# Antibody variants against the cyclin-dependent kinases regulatory subunit

The target was the cyclin-dependent kinases regulatory subunit from Sauria, a small partner of cell-cycle kinases.

Target sequence: MAHKQIYYSDKYDDEEFEYRHVMLPKDIAKLVPKTHLMSESEWRNLGVQQSQGWVHYMIHEPEPHILLFRRPLPKKPEK

The binder was an antibody Fv, numbered here sequentially along each chain.

Starting design: VH: QVQLVQSGAEVKKPGASVKVSCKAFGYTGSIYFIHWVRQAPGQGLEWVGYISFLTGVTNYAQKFQGRVTMTRDTSISTAYMELSRLRSDDTAVYYCARNGEFDTPLYIWGQGTMVTVSS VL: DIQMTQSPSSVSASVGDRVTIACRASESVGNKLNWYQQRPGKAPQLLIYAASTLQSGVPSRFSGSGSGTDFTLTINSLQPEDFATYYCQQDLGLKGTFGGGTKLEIK

Predicted starting complex, target first:
């Protein structure tokens, strides 16, 4: 089945970061830069819609149409 | 057809550790997670935690935090669960199960590994 | 961790009966609720995901409903192969906690 739209995974986390994966349709995936990790403006220009703070932090070479994002978890306030 | 094949049954004494393996066979070109779920004899299913196979990110149920370690070796498509400081109530069948990053249900399950903890 | 409460713990029923199993989450899980069937000596098998979507190959006599905290599995016209244990599971944030199970026994 071909994807017609951008799919967003559920978020998952460790102690420092939350993570999300985003699947691009094949025609949009051709526009992903092969030379660098994308800035916020670059991935928003591809149509990815998510809140602020997400960083494109890794390229998964076998599946470049799947974008890997993370952002820091809020630090707990000290009492 | 993806299959998960687990290591064989283990008999352990209280205080020991056990390490169960879960090897994936078949097409595995997608990013995925391996979950561990246990079942004591005559009891229900209990989620232990997961590991992301690509990134190694883990998340453990609170009950097991500090006693469980999940790892993987991507070169042999194998995930591991190690449970330490065993006690008799850790006697259970331990299953591994898989979901993908965009497909959250656990639709592929290993055959289970019986771990018996007795003095 | 989100607690999952499943009821009843067991039910006796006859072939052809309609059976309803309930599952409650301690906090909202939206539609992130799955149902599994486990036959004796076997690993669990997925029946329903996203509260109401049947997994491929699952007979239409199974249905799921609910959202938020309250969920129901219904089996219409019970068949002999349906006598098994059923588990709900929430998978919000991939943290897949299970209900206590419902054993469905032949009357």
């Amino acid at each position: 089945m071909a994807h017609k739209q951008i799919y967003y995974s559920d978020k998952y986390d460790d102690e420092e970061f939350e993570y999300r994966h985003v699947m691009l349709p094949k025609d949009i995936a051709k526009l992903v830069p092969k030379t660098h990790l994308m800035s916020e403006s670059e991935w928003r220009n591809l149509g990815v819609q998510q809140s602020q703070g997400w960083v494109h932090y890794m390229i998964h070479e076998p599946e470049p149409h799947i974008l890997l994002f993370r952002r820091p978890l809020p630090k707990k306030p000290e009492k | 057809q993806v299959q998960l094949v687990q290591s064989g049954a283990e008999v352990k004494k209280p205080g020991a550790s056990v390490k169960v393996s879960c090897k994936a066979f078949g097409y595995t070109g997608s990013i995925y997670f391996i979950h561990w779920v246990r079942q004591a004899p005559g009891q229900g299913l209990e989620w232990v935690g997961y590991i992301s196979f690509l990134t190694g990110v883990t998340n453990y149920a609170q009950k097991f935090q500090g006693r469980v370690t999940m790892t993987r070796d991507t070169s042999i498509s194998t995930a591991y669960m190690e449970l330490s400081r065993l006690r008799s109530d850790d006697t259970a069948v331990y299953y591994c199960a898989r979901n993908g990053e965009f497909d959250t249900p656990l639709y592929i399950w290993g055959q289970g590994t019986m771990v018996t903890v007795s003095s | 961790d989100i607690q999952m409460t499943q009821s009843p713990s067991s039910v006796s029923a006859s072939v052809g009966d309609r059976v309803t199993i309930a599952c409650r989450a301690s906090e909202s899980v939206g539609n992130k609720l799955n149902w599994y069937q486990q036959r004796p000596g076997k690993a669990p098998q997925l029946l329903i995901y996203a509260a109401s979507t049947l997994q491929s190959g699952v007979p239409s006599r199974f249905s799921g409903s609910g959202s938020g905290t309250d969920f129901t599995l219904t089996i219409n016209s019970l068949q002999p192969e349906d006598f098994a244990t059923y588990y709900c599971q929430q998978d919000l944030g991939l943290k897949g906690t299970f209900g206590g199970g419902t054993k469905l026994e032949i009357k």

The target site combined strand residues (Tyr19, His21, Met23, Ile66 and Leu68) with loops carrying aromatic side chains (Tyr7, Tyr12 and His60) and acidic ones (Asp10, Asp13, Asp14 and Glu63).

All structures and effects described here were computed predictions rather than measurements. Each design was compared with the baseline, the best design up to that point.

## 1. Heavy-chain Tyr50 to Trp

Against the baseline, the Tyr50 to Trp variant lost on predicted affinity. Tyr50, in CDR-H2, had rested against target Tyr12. The larger indole may have crowded that spot, but the variant could not be placed reliably on the target.

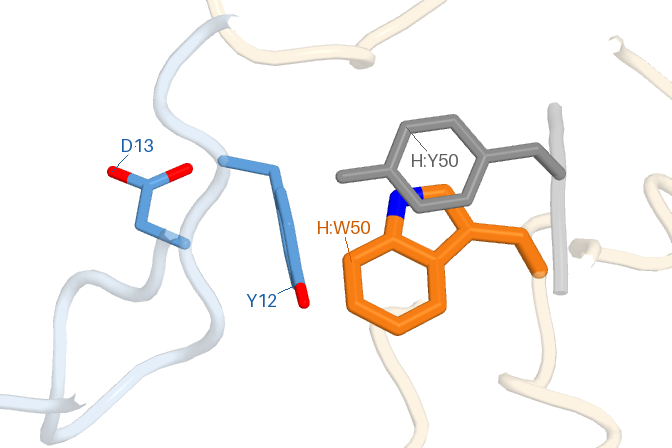
Heavy-chain Tyr50 to Trp, with the old side chain in gray, the new one in orange, and target Tyr12 and Asp13 in blue. Only one of the repeated predictions is pictured each time, with dashes for its possible hydrogen bonds; the text counts only contacts that most of the models share.

## 2. Heavy-chain Ser30 to Lys

The sequence containing Ser30 to Lys was predicted to bind more loosely. Ser30, in CDR-H1, had only grazed target Glu63. Lysine can pair with glutamate, but a nearby opposite charge does not guarantee a salt bridge, and the modelled complex was too uncertain to explain the loss.

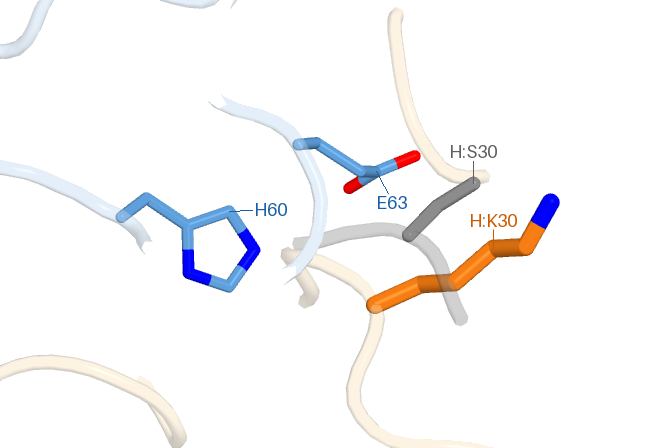
Heavy-chain Ser30 to Lys, with target His60 and Glu63.

## 3. Heavy-chain Phe33 to Tyr

With Phe33 mutated to Tyr, the complex was expected to form far less readily. Phe33, in CDR-H1, had packed against target Tyr12. Tyrosine adds only a hydroxyl, so the position may lack room or a hydrogen-bond partner for it, although no dependable structure confirmed this.

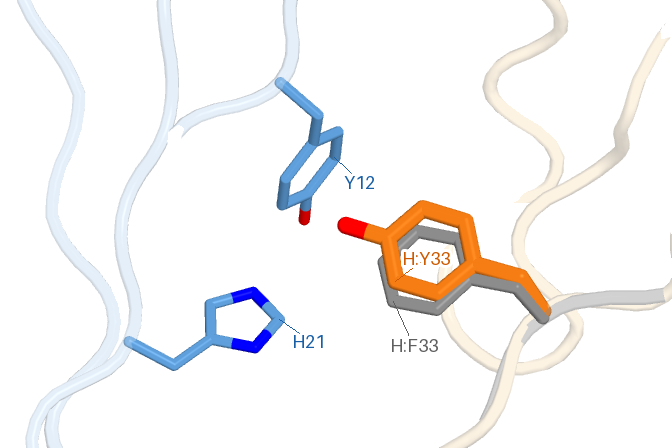
Heavy-chain Phe33 to Tyr, overlaid on the baseline pose, with target Tyr12 and His21.

## 4. Heavy-chain Ile31 to Lys and Val57 to His

The variant with Ile31 to Lys and Val57 to His lost heavily to the baseline on predicted affinity. Ile31 (CDR-H1) had contacted target His60 and Ile66, while Val57 (CDR-H2) had met target Tyr12 and Tyr19. Both mutations put polar groups where hydrocarbon had packed, a plausible cost, but the new pose was uncertain and their effects could not be separated.

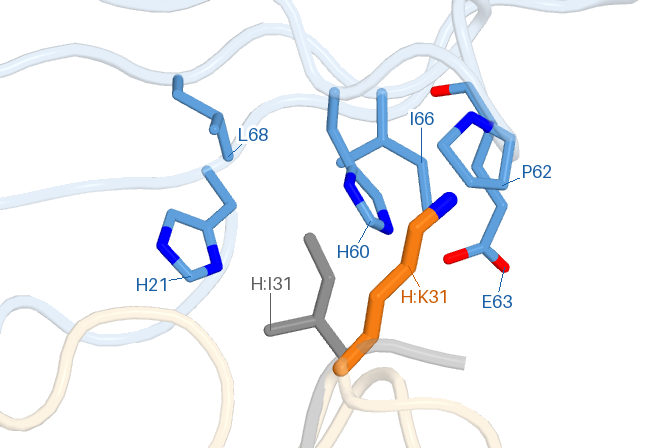
Heavy-chain Ile31 to Lys, overlaid on the baseline pose, with target residues including His60, Glu63 and Ile66.

## 5. Heavy-chain Asn59 to His and light-chain Lys95 to Ser

The sequence containing Asn59 to His and Lys95 to Ser was predicted to bind much more loosely. Asn59 (CDR-H2) had hydrogen-bonded to the backbone and side chain of target Asp13, which Lys95 (CDR-L3) had lightly touched. Altered bonding or the removal of a positive charge could have mattered; no reliable pose distinguished them.

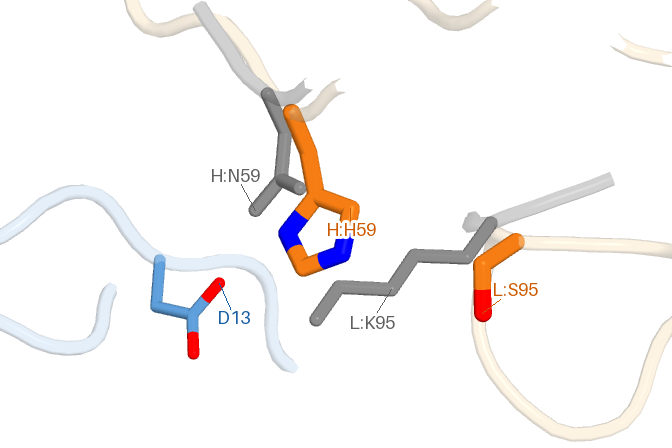
Heavy-chain Asn59 to His and light-chain Lys95 to Ser, with target Asp13.

## 6. Heavy-chain Leu54 to His and light-chain Lys32 to Arg

After Leu54 to His and Lys32 to Arg, the complex was expected to form less readily. Leu54 (CDR-H2) had leaned on target His60, and Lys32 (CDR-L1) had formed a salt bridge with target Asp10. Histidine is more polar than leucine, and arginine keeps lysine's charge in a different shape. Where either settled was unclear.

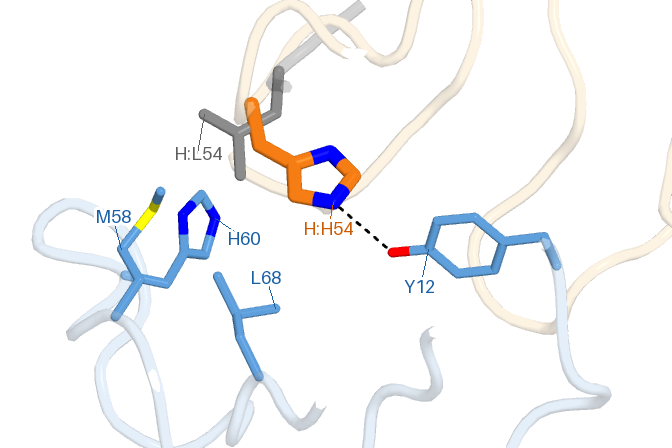
Heavy-chain Leu54 to His, with target Tyr12, Met58, His60 and Leu68.

## 7. Heavy-chain Leu54 to His and light-chain Gly93 to Glu

Against the baseline, the variant with Leu54 to His and Gly93 to Glu lost on computed affinity. Gly93 (CDR-L3) had brushed target Asp10 and Lys11, so glutamate may have met repulsion from the aspartate. This second loss with His54 hinted that leucine better suited target His60, but neither design isolated that mutation or gave a trustworthy pose.

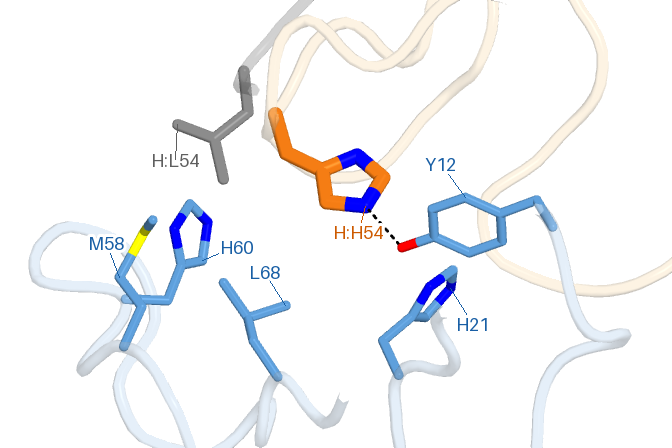
Heavy-chain Leu54 to His, with target residues including His21, Met58 and His60.

## 8. Heavy-chain Thr104 to His

The sequence containing Thr104 to His was predicted to bind about as tightly as the baseline. Thr104 (CDR-H3) had skimmed target Asp10, whereas histidine found no consistent partner. Heavy-chain Asp103 and the Phe102 backbone gained hydrogen bonds to target Tyr7, and Asp103 packed against target Ser9. Meanwhile, heavy-chain Ile31 lost target His60, and Phe102 lost target Ser9 and His21. These shifts may have cancelled, and the mutation was not kept.

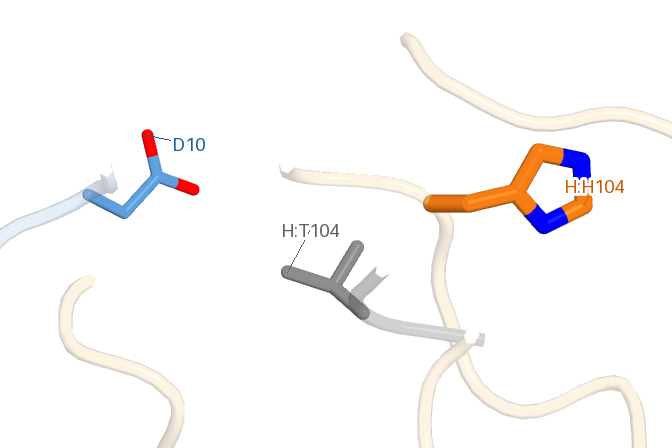
Heavy-chain Thr104 to His, with target Asp10.

## 9. Heavy-chain Ile31 to Gln and Thr104 to His

With Ile31 to Gln and Thr104 to His, the complex was expected to form far less readily. No reliable pose emerged. Because His104 alone had been roughly neutral, suspicion fell on Gln31, whose polar amide may have been a poor substitute for isoleucine against target His60 and Ile66.

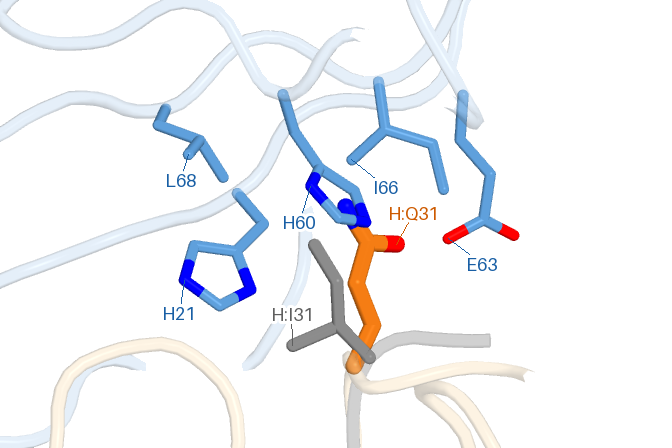
Heavy-chain Ile31 to Gln, overlaid on the baseline pose, with target residues including His21, His60 and Ile66.

## 10. Heavy-chain Phe102 to Ser

Against the baseline, the Phe102 to Ser variant lost on predicted affinity. This CDR-H3 ring had lain across target Tyr7, Tyr8, Ser9, His21, Val22, Met23 and Ile66. Serine was probably too small and polar to cover that surface, though its placement was uncertain.

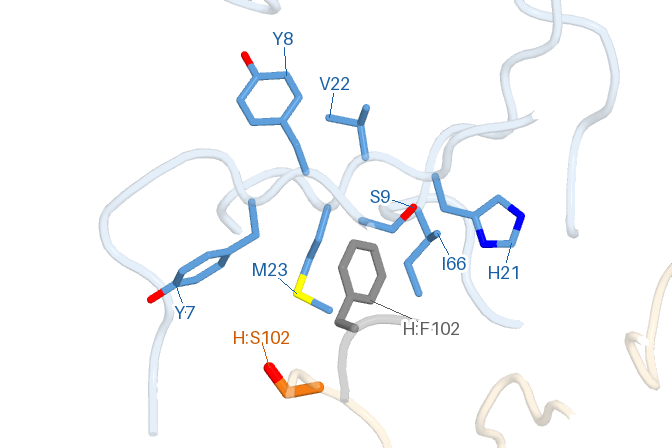
Heavy-chain Phe102 to Ser, overlaid on the baseline pose, with target residues including Tyr7, His21, Met23 and Ile66.

## 11. Heavy-chain Gly29 to Ser and Asp103 to His

The sequence containing Gly29 to Ser and Asp103 to His was predicted to bind more tightly. Gly29 (CDR-H1) had scarcely reached target Glu63, whereas serine hydrogen-bonded to it. Position 103 (CDR-H3) had no stable contact before or after. Heavy-chain Ile31 lost its packing with target His60, as did Phe102 with target Ser9 and His21.

The new bond was a plausible source of the gain, but removing a negative charge from a binder facing acidic loops could also have helped. Both mutations entered the baseline.

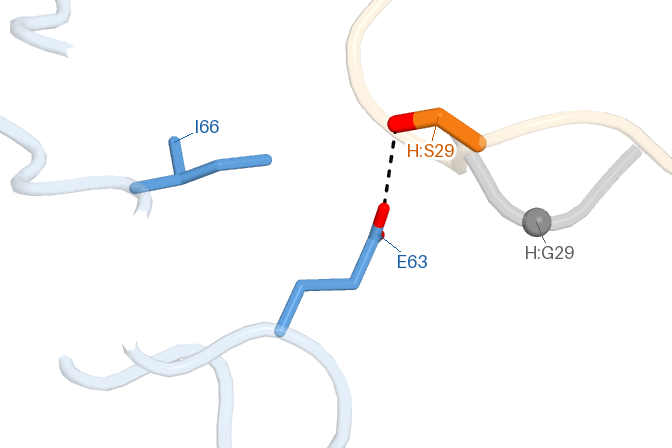
Heavy-chain Gly29 to Ser, with target Glu63 and Ile66.

## 12. Light-chain Gly93 to Ser

After Gly93 to Ser, the complex was expected to form about as readily as before. Glycine had grazed target Lys11, and serine added only a glancing contact with target Tyr12. The small side chain seemed tolerated, but the baseline kept glycine.

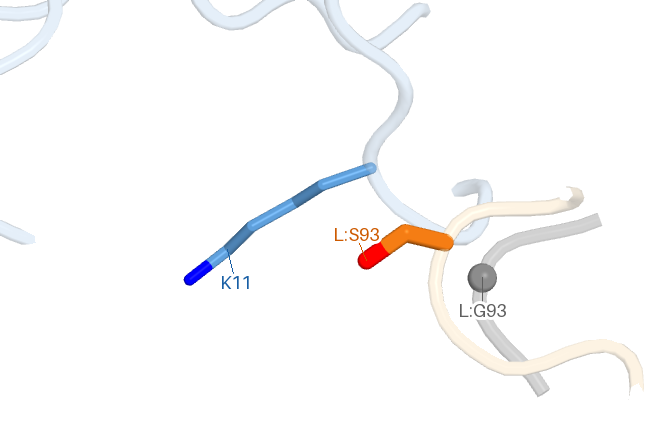
Light-chain Gly93 to Ser, with target Lys11.

## 13. Heavy-chain Tyr27 to Asn and light-chain Leu94 to Val

Against the baseline, the variant with Tyr27 to Asn and Leu94 to Val lost on modelled affinity. Leu94 (CDR-L3) had packed against target Tyr12, while the shorter valine merely brushed target Asp13. That lost packing offered the simplest explanation. Position 27 made no lasting target contact in either form, although an effect on the shape of CDR-H1 remained possible.

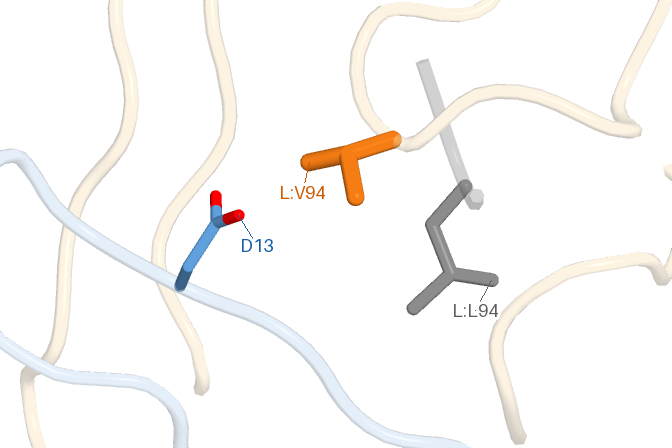
Light-chain Leu94 to Val, with the old binder overlaid on the new pose beside target Asp13.

## 14. Heavy-chain Ser52 to Leu

The sequence containing Ser52 to Leu was predicted to bind more tightly. Ser52 (CDR-H2) had hardly touched target Tyr12, but leucine packed against it. Heavy-chain Val57 gave up its own contact with that ring, and heavy-chain Ile31 gained one with target Met23. This mutation came alone, so the gain was its own, probably through better nonpolar coverage of the tyrosine. Leu52 was carried forward.

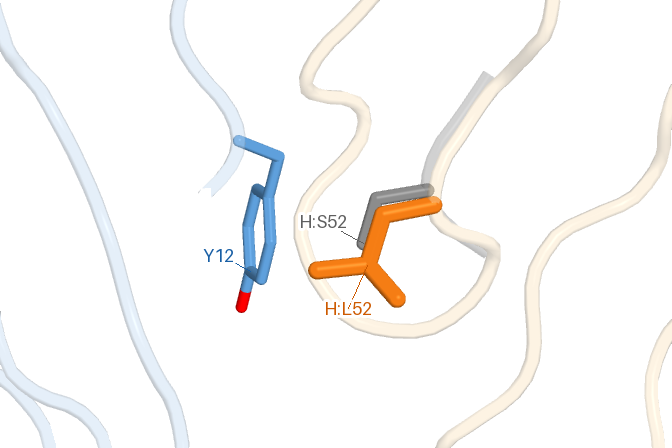
Heavy-chain Ser52 to Leu, with target Tyr12.

## 15. Heavy-chain Leu52 to Val and light-chain Asp91 to Lys

With Leu52 to Val and Asp91 to Lys, the complex was expected to form far less readily. Val52 still met target Tyr12, as heavy-chain Val57 again did, but heavy-chain Ile31 lost target Met23. Asp91 (CDR-L3) had lightly touched target Asp10. Lys91 found no steady partner, and the salt bridge from light-chain Lys32 to Asp10 disappeared. The reversed charge may have displaced Lys32, though the smaller valine could have shared the blame.

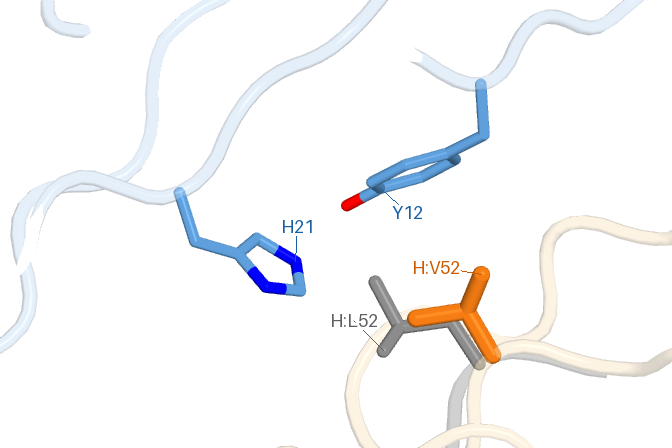
Heavy-chain Leu52 to Val, with target Tyr12 and His21.

## 16. Heavy-chain Thr58 to Lys and Asn59 to Trp

Against the baseline, the variant with Thr58 to Lys and Asn59 to Trp won on predicted affinity. In CDR-H2, Trp59 traded asparagine's hydrogen bonds to target Asp13 for packing against Asp13 and Asp14, and Val57 regained target Tyr12. Lys58, like threonine, only skirted those aspartates. The broad indole, the added positive charge or both may have outweighed the lost bonds. Both mutations joined the baseline.

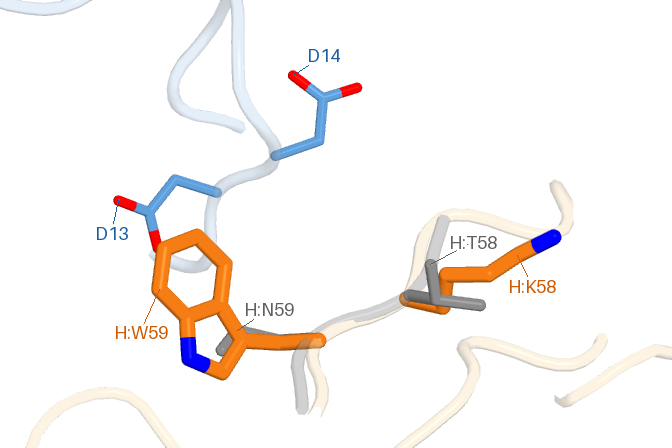
Heavy-chain Asn59 to Trp and Thr58 to Lys, with target Asp13 and Asp14.

## 17. Heavy-chain Ile31 to Phe and Phe102 to Arg

The sequence containing Ile31 to Phe and Phe102 to Arg was predicted to bind more loosely. Phe31 kept target His21 and Ile66 but exchanged Met23 for Leu68, while Arg102 preserved packing with target Tyr7 and Met23.

Elsewhere, heavy-chain Ser30 lost its hydrogen bonds to target Glu63, heavy-chain Glu101 came close to that like charge, and heavy-chain Leu54 shifted from target Leu68 to Met58. These indirect changes may explain the loss, which could not be assigned to either mutation alone.

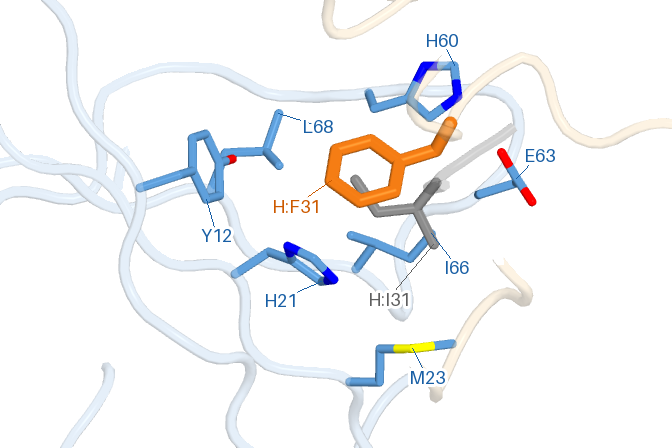
Heavy-chain Ile31 to Phe, with target residues including His21, Met23, Ile66 and Leu68.

## The best design and what the predictions favored

Design 16 ranked highest, far above the start in predicted binding, with a moderately confident interface. It carried heavy-chain Gly29 to Ser, Ser52 to Leu, Thr58 to Lys, Asn59 to Trp and Asp103 to His.

Final design: VH: QVQLVQSGAEVKKPGASVKVSCKAFGYTSSIYFIHWVRQAPGQGLEWVGYILFLTGVKWYAQKFQGRVTMTRDTSISTAYMELSRLRSDDTAVYYCARNGEFHTPLYIWGQGTMVTVSS VL: DIQMTQSPSSVSASVGDRVTIACRASESVGNKLNWYQQRPGKAPQLLIYAASTLQSGVPSRFSGSGSGTDFTLTINSLQPEDFATYYCQQDLGLKGTFGGGTKLEIK

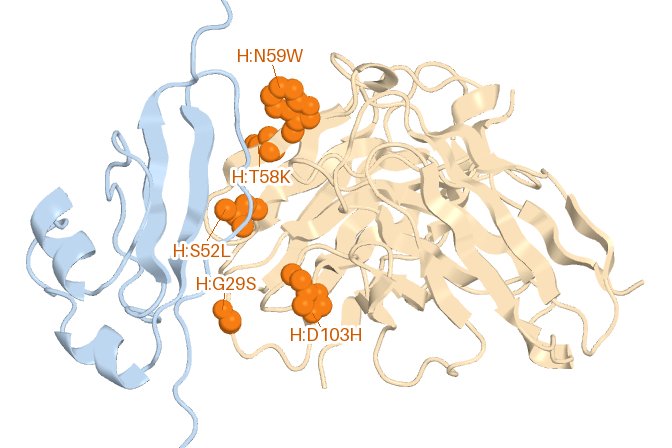
The final complex, with the target in pale blue, the binder in pale orange and side chains differing from the start as orange spheres.

The predictions favored nonpolar packing around target Tyr12, supplied by heavy-chain Phe33, Leu52 and Val57 and light-chain Leu94. They also favored hydrophobic heavy-chain residues nearby: Ile31 against target His21, Met23 and Ile66, Leu54 against target His60 and Leu68, and Phe102 against target Tyr7 and Met23.

At the acidic loops, the favored design offered heavy-chain Ser29 and Ser30 as small hydrogen-bond donors to target Glu63. Light-chain Lys32 and Lys95 formed salt bridges with target Asp10 and Asp13, respectively. Heavy-chain Tyr50 hydrogen-bonded to the backbone of target Asp13, and heavy-chain Trp59 covered target Asp13 and Asp14.

The predictions argued most directly against heavy-chain Tyr33, Trp50, Lys30 and Ser102, each tested alone. Paired mutations suggested, less firmly, avoiding polar residues at heavy-chain positions 31 and 54, a shorter side chain at light-chain position 94, and a positive charge at light-chain position 91.